Scientist: Our target is a toxin from Nostocales, an order of cyanobacteria, and the binder is a nanobody. Both chains are numbered sequentially from their first residue.
Target sequence: MSRRCELTELADQDIFEVSVYVAQNLGVAAAQRFIDTINEKFQLLANSPGLGRSRLDLAPELRSFPVGKYIIFYRPISEGILVVRVLHGARDITSIFEAEQDS
Starting nanobody: QVQLVETGGGLVQAGGSLRLSCATSGFINRWAVYGWYRQAPGKERELVASIFAGVVTDYADSVKGRFTISRDNAKNTISLEMNSLKPDDTAVYYCNIKQLSLGRTDNWGQGTQVTVSS

Co-folded model of the target and the binder:
């Protein structure tokens, strides 16, 4: 039985934008493989929420887990995880999370 | 619970044109890949065209320049415009949606026959 994996609206948008970028540059099949990989990691983290490193420097209860060039940012929840963002590792992560504080 | 209904098939002479349409219903996330496949008698089902995000398209080499896939989100339809048809294009054409999120599903229509006569 799989544990819950929920996505914020921003995380869903992040995955969509990455998928479009990958499809445009590497083809639709590559985008499919990216989405398959990210979903596999979501399930892994939902089953073992402590696998990622703590990112209290960015937000309460936040953890991160790398997947290739991207980083999954998530919070543990009672029966799984909530995926907060999926961001390219070269981006200014601190500035992105500071902007979200304004929401 | 995603449902797909193909229309627009039929008999057409070589060199002619045909437009297939696929009505979609049910919940489809925006990560989905929409496709047209075909299967000729005695052959494996093959990808003809796919579209992702309304803009990123991919085509089989045998149909490039002749076929165009499009998606109309407002009407929940996927279309395949087929021009310069050849007898080798004769097949049952299937509409397909591959949903690429958690709980992945692969949904197929029942197909529409396209027959191209010489």
Where does the nanobody sit?

Colleague: Mostly on the target's helices, from Glu9 to Ala29 and from Gln32 to Phe42, with a strand at Arg4 to Leu7 alongside. In CDR1, the binder's Arg30 forms a salt bridge with Asp12, while Trp31 spreads over Leu7, Ile15, Phe16 and Ile35. In CDR2, Phe52 packs among Ser19, Val20, Ala23 and Val28. In CDR3, Leu100 rests on Ile35 and Arg104 pairs with Asp36. All of this is computed, not measured: structures come from a prediction model, and each sequence change is judged by how that model rates the interface.

Scientist: Start with W31L in CDR1. The binder's Trp31 also hydrogen-bonds to the target's Asp12. What does leucine do there?

Colleague: The mutant scores above the starting design and becomes the parent. Leu31 keeps only Phe16 and Ile35 and loses the hydrogen bond. Meanwhile the binder's Phe52 gains contact with the target's Ala31 and Ile35. Perhaps the smaller side chain leaves Phe52 more room.

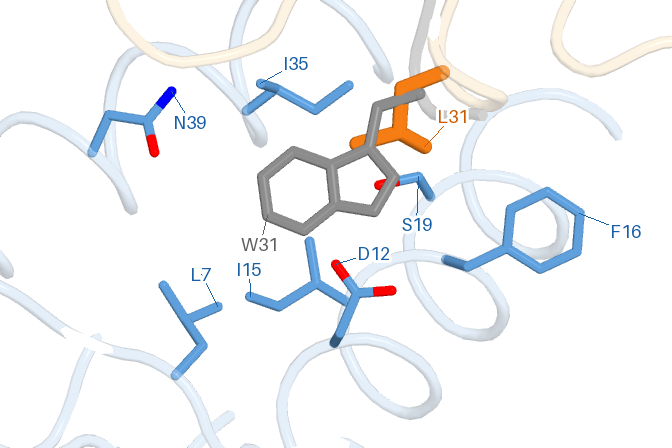
W31L in close-up, with the old side chain in gray, the new one in orange and target residues including Asp12, Ile15, Phe16 and Ile35 in blue. Only one of the repeated predictions is pictured each time, with dashes for its possible hydrogen bonds; a bond that most other predictions lack is treated as absent in the text.

Scientist: Next, A53I in CDR2 together with L100E in CDR3. In the parent, Ala53 touches the target's Phe16, and Leu100 lies on Gln32 and Ile35.

Colleague: Predicted affinity falls sharply, so the parent stays. The model no longer places this mutant with confidence, which leaves no new contacts to read. A charged glutamate is probably a poor partner for nonpolar Ile35, but the two mutations arrive together and the blame can't be divided.

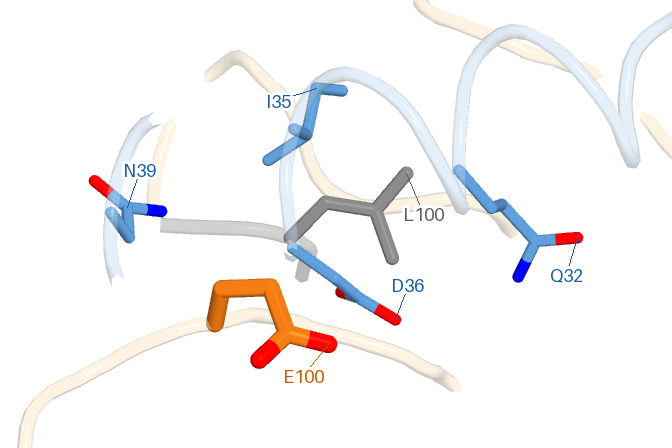
L100E in close-up, with the target's Gln32, Ile35, Asp36 and Asn39.

Scientist: Then a triple mutant: F52T and V56Q in CDR2, with R104K in CDR3. Phe52 has the broad nonpolar contact, Val56 touches the target's Ala23, and Arg104 pairs with Asp36.

Colleague: It is strongly disfavored by the calculation, and the parent is kept. Again the binding pose is uncertain. R104K preserves the positive charge, whereas the CDR2 mutations put polar side chains against a largely nonpolar patch. That mismatch is a plausible reason, though no single mutation is isolated.

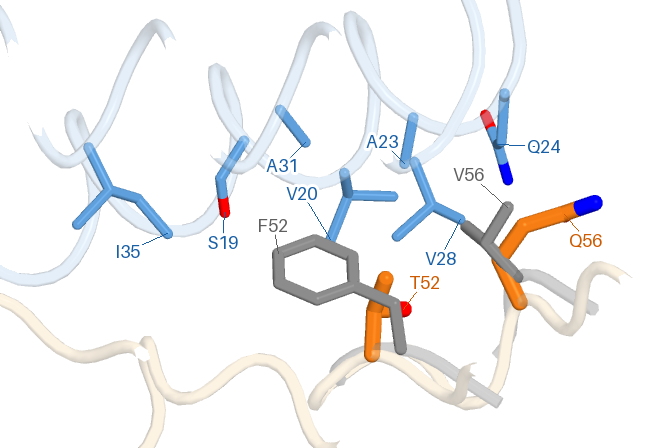
F52T and V56Q in close-up, with target residues including Val20, Ala23, Val28 and Ile35.

Scientist: What if position 52 stays nonpolar? This mutant has F52I, plus L100F in CDR3.

Colleague: It scores far below the parent, which remains in place. Both new side chains are nonpolar, so polarity can't be the explanation here. Isoleucine lacks the aromatic ring of Phe52, and phenylalanine is bulkier than Leu100; either change could matter. With no reliable pose, the contacts don't settle it.

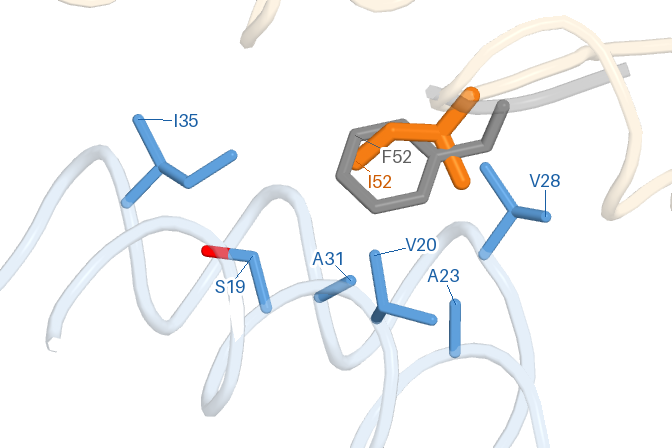
F52I in close-up, with target residues including Ser19, Val20, Ala23, Val28 and Ile35.

Scientist: Now V33I in CDR1 and V56I in CDR2. The parent's Val33 touches the target's Val28, and Val56 touches Ala23.

Colleague: Predicted affinity rises, and this double mutant is the new parent. Ile56 reaches Ala23, Gln24 and Val28, while Ile33 packs on Ala31 and Gln32. The whole pose shifts: Phe52 gives up Ala31 and Ile35 but gains Phe16, and the binder's Asp58 now touches Val28. The larger nonpolar side chains probably fill the surface better, though the gain belongs to the pair.

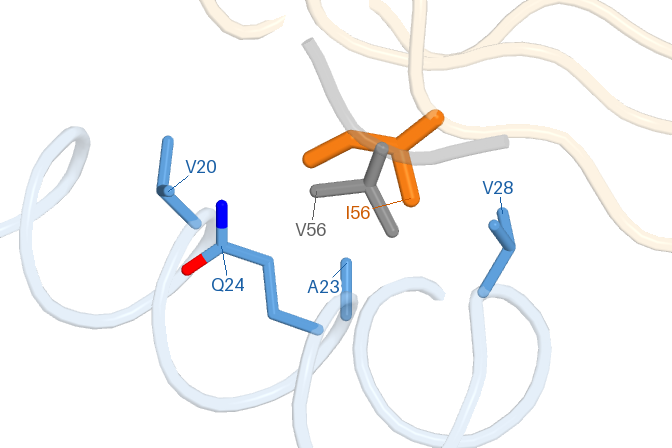
V56I in close-up, with the target's Val20, Ala23, Gln24 and Val28.

Scientist: Three mutations in CDR3 follow: K98Y, L102R and R104I. Lys98 has a salt bridge with the target's Asp36, Leu102 packs on Arg4, Cys5 and Gln43, and Arg104 has no steady contact since the shift.

Colleague: The mutant is favored by the calculation and becomes the parent. Tyr98 still packs on Gln32 and Ile35, and exchanges the salt bridge for a hydrogen bond to Asp36. Arg102 forms a salt bridge with Glu6, and Ile104 packs on Asn39. Two backbone hydrogen bonds to Asn39, from the binder's Ser101 and Gly103, disappear. The new contacts may outweigh them, but the three mutations can't be ranked.

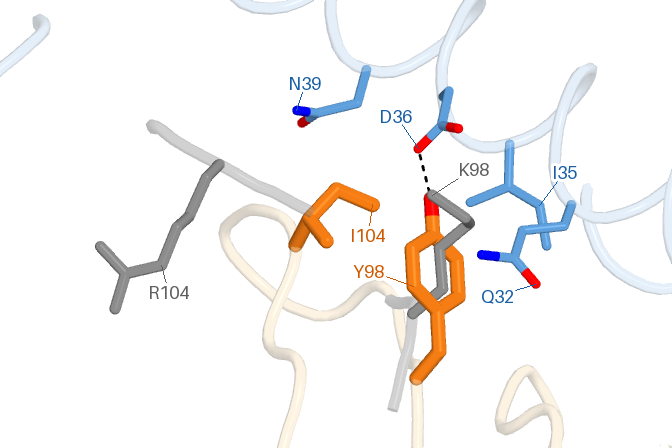
K98Y and R104I in close-up, with the target's Gln32, Ile35, Asp36 and Asn39.

Scientist: Try Y34M in CDR1, A53S in CDR2 and D106E in CDR3. Only Ala53 touches the target, at Phe16.

Colleague: The score is level with the parent's, so nothing is carried forward. Ser53 just grazes Phe16 and Val20, and the other two positions remain clear of the target. With so little contact altered, a flat result is unsurprising.

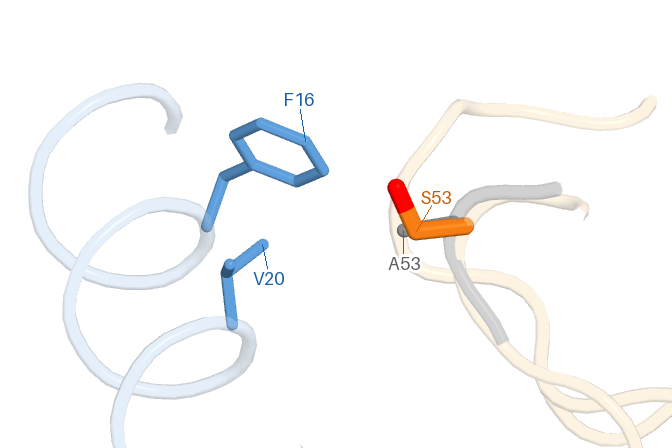
A53S in close-up, with the target's Phe16 and Val20.

Scientist: Back to position 52, with F52Q, joined by I104R in CDR3. Phe52 now covers Phe16, Ser19, Val20, Ala23 and Val28, and Ile104 packs on Asn39.

Colleague: Predicted affinity drops a long way, and the parent holds. The model finds no pose it trusts. Glutamine is polar and probably a poor substitute for phenylalanine on this patch, but I104R could contribute as well.

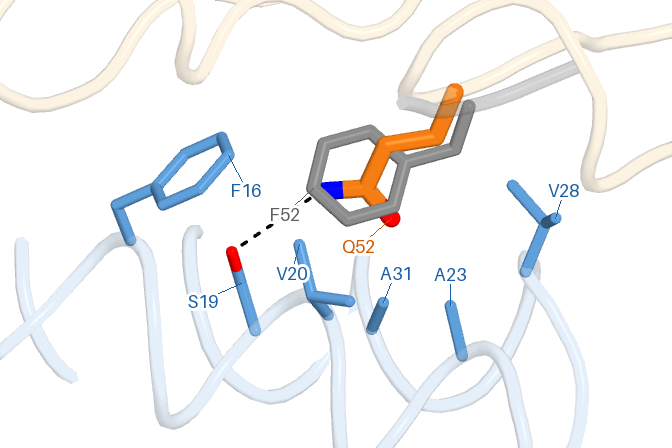
F52Q in close-up, with target residues including Phe16, Val20, Ala23 and Val28.

Scientist: A53S and D106E return, this time with N29S in CDR1 instead of Y34M. Asn29 has no steady target contact.

Colleague: This mutant scores above the parent and replaces it. Ser53 packs on Phe16, Ser29 lightly touches Asp12, and the binder's Ile104 adds contact with Ile35. These are small changes, and they don't really explain the gain. Nor can the comparison with the earlier triple mutant say whether N29S helps or Y34M holds that one back.

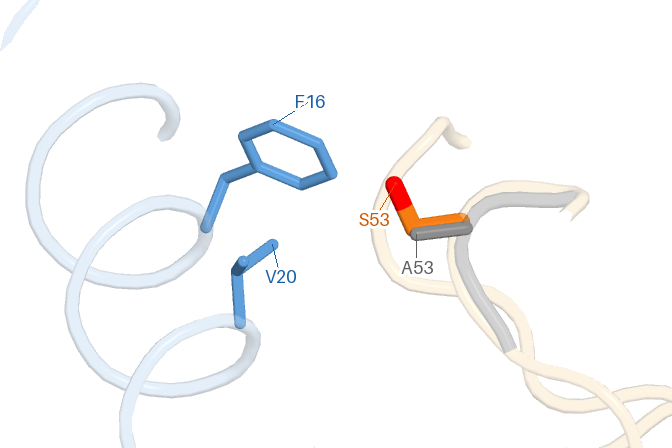
A53S in close-up, in the mutant with N29S and D106E, with the target's Phe16 and Val20.

Scientist: Now a single mutation, I104S in CDR3, where Ile104 packs on the target's Ile35 and Asn39.

Colleague: The calculation disfavors it heavily, and the parent stays. Ser104 has no steady contact with the target. Elsewhere, Leu100 loses Ile15 and Arg102 no longer packs on Glu6. Serine is small and polar, so it likely can't replace isoleucine's nonpolar contact. Here the effect does belong to one mutation.

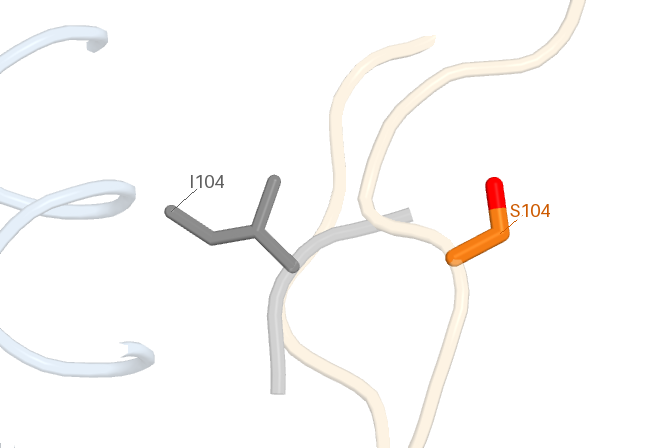
I104S in close-up, with the old binder laid onto the new pose and no target residue close enough to be drawn.

Scientist: Another single one: R30I in CDR1. Arg30 has salt bridges with the target's Glu9 and Asp12, a hydrogen bond to Gln13, and packing on Gln13 and Phe16.

Colleague: It comes out about even with the parent, which is retained. Ile30 gives up the charged and hydrogen-bonding contacts, yet still packs on Asp12 and Phe16. That remaining contact may compensate, so the prediction doesn't treat Arg30's charge as essential.

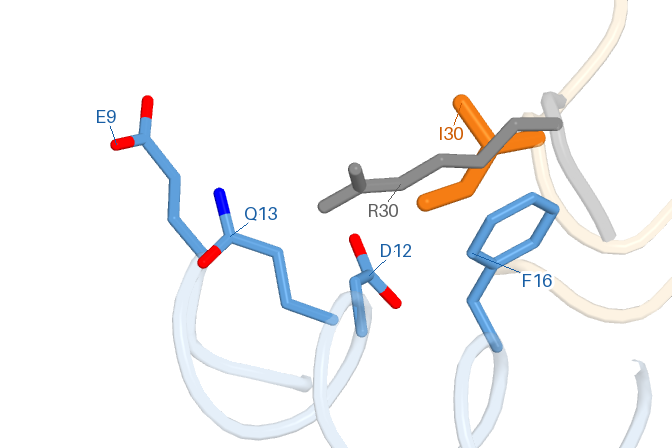
R30I in close-up, with the target's Glu9, Asp12, Gln13 and Phe16.

Scientist: S29I in CDR1 with R102T in CDR3? Ser29 only brushes Asp12, while Arg102 forms a salt bridge with Glu6, despite lying close to the target's positively charged Arg4.

Colleague: The mutant falls far below the parent, so the parent is unchanged. Its pose is not predicted confidently. Threonine carries no charge and can't keep the salt bridge with Glu6, a likely part of the problem, but S29I is not separated from it.

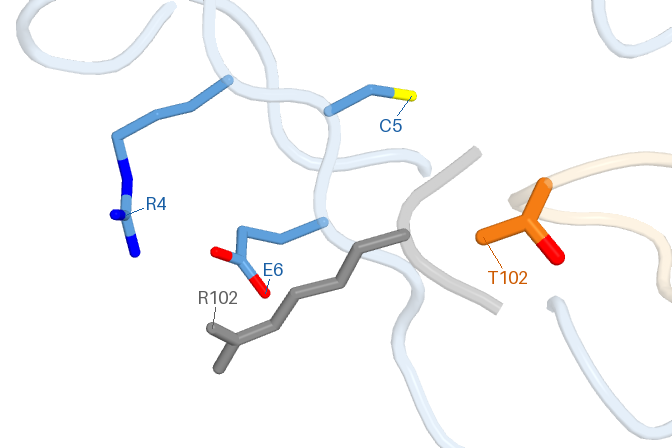
R102T in close-up, with the variant laid onto the earlier design's pose beside the target's Arg4, Cys5 and Glu6.

Scientist: Consider D58V alone, in CDR2. Asp58 packs on the target's Gly27 and Val28, and its side chain hydrogen-bonds to the backbone of Val28 and Ala29.

Colleague: Predicted affinity falls steeply, and the parent remains. Val58 still packs on Val28 but loses Gly27 and both hydrogen bonds. Valine's nonpolar side chain can't make such bonds, which probably accounts for much of the drop.

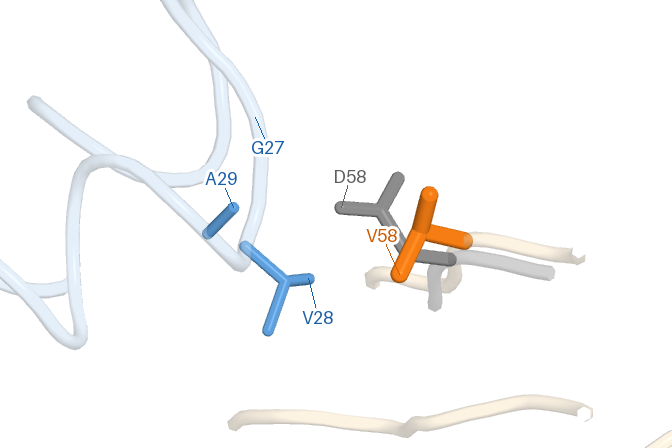
D58V in close-up, with the target's Gly27, Val28 and Ala29.

Scientist: A mutant touching all three loops: L31Y, I56L and Y98A. Leu31 packs on Ile15 and Phe16, Ile56 on Val20, Ala23, Gln24 and Val28, and Tyr98 on Gln32, Ile35 and Asp36, with a hydrogen bond to Asp36.

Colleague: It is disfavored by a wide margin, and the parent is kept. Tyr31 retains both of its neighbors. Leu56 only skims Ala23, Gln24 and Val28, and Ala98 is left with Gln32. Alanine is too small to replace tyrosine's contacts, a probable contributor, but the three mutations remain entangled.

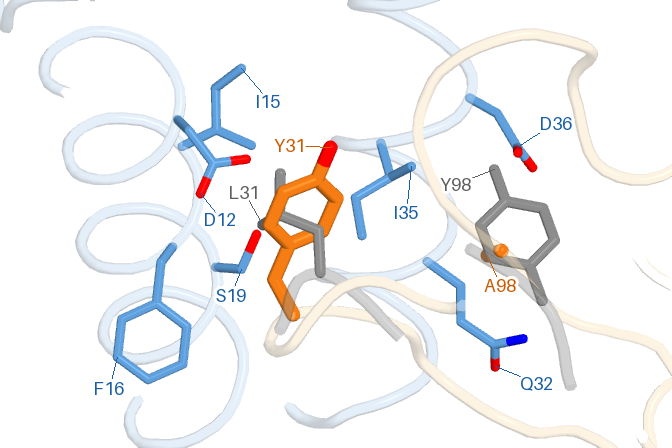
L31Y and Y98A in close-up, with target residues including Ile15, Phe16, Gln32, Ile35 and Asp36.

Scientist: I56L again, now with S101P and I104M in CDR3. Ser101 merely grazes the target's Leu7.

Colleague: The score is far below the parent's, and the parent stands. Leu56 keeps Ala23 and Gln24 but loses Val20 and Val28. Pro101 gains a backbone hydrogen bond to Asn39, while Met104 just touches Gln32 and gives up Ile35 and Asn39. Arg102 also loses its salt bridge with Glu6. Lost contact around position 104 may matter, though the mutations can't be untangled.

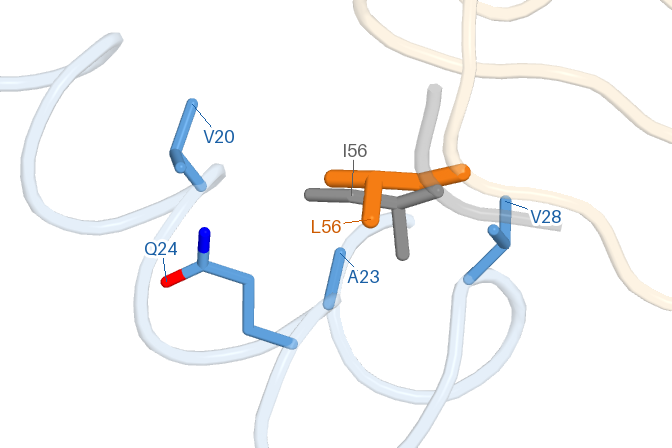
I56L in close-up, with the target's Val20, Ala23, Gln24 and Val28.

Scientist: And Y98K with I104Q, both in CDR3?

Colleague: Predicted affinity again falls by a large amount, leaving the parent in place. Lys98 forms a salt bridge with Asp36 and still packs on Gln32, but loses Ile35. Gln104 has no steady target contact. Since I104S alone is also costly, losing isoleucine here is a reasonable suspect; Y98K's share is unknown.

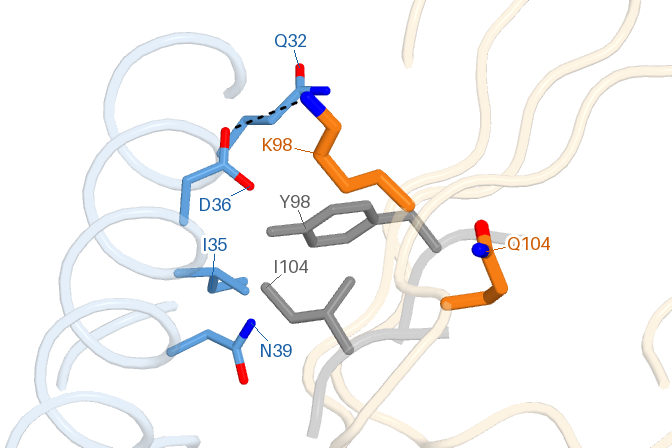
Y98K and I104Q in close-up, with the target's Gln32, Ile35, Asp36 and Asn39.

Scientist: So which design stands as the best overall?

Colleague: The mutant that brings in N29S, A53S and D106E, on top of the earlier gains. It scores far above the starting design, and its predicted interface is confident. Whether it binds in reality is unknown.
Best design: QVQLVETGGGLVQAGGSLRLSCATSGFISRLAIYGWYRQAPGKERELVASIFSGVITDYADSVKGRFTISRDNAKNTISLEMNSLKPDDTAVYYCNIYQLSRGITENWGQGTQVTVSS

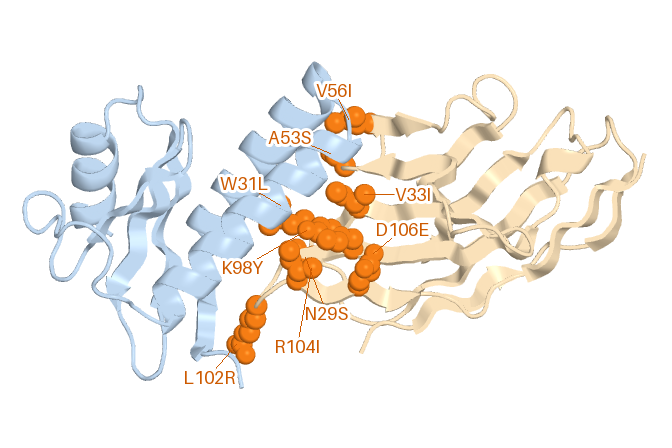
The whole final complex, with the target in pale blue, the binder in pale orange and the side chains that differ from the start as orange spheres.

Scientist: What does this target want from a binder, then?

Colleague: The predictions favor a nonpolar core with a few well-placed polar contacts. The clearest evidence comes from single mutations. Position 104 wants isoleucine against Ile35 and Asn39, not serine. Position 58 wants aspartate, to hydrogen-bond with the backbone of Val28 and Ala29, not valine. At 31, leucine is preferred to tryptophan. At 30, arginine and isoleucine do about equally well.

Scientist: And where mutations come together?

Colleague: There the advice is more tentative. Keep phenylalanine at 52, over Phe16, Val20, Ala23 and Val28: threonine, isoleucine and glutamine all appear in mutants that fare far worse. Isoleucine looks suitable at 56, leucine at 100, and tyrosine at 98 beside Ile35 and Asp36. Arginine at 102 can pair with Glu6, and serine is tolerated at 53. Avoid putting polar or charged side chains on the nonpolar patch, and avoid assuming that any nonpolar replacement will do, because shape seems to count too. Nor does a new salt bridge guarantee a gain: Lys98 forms one with Asp36 in a mutant that still scores far lower.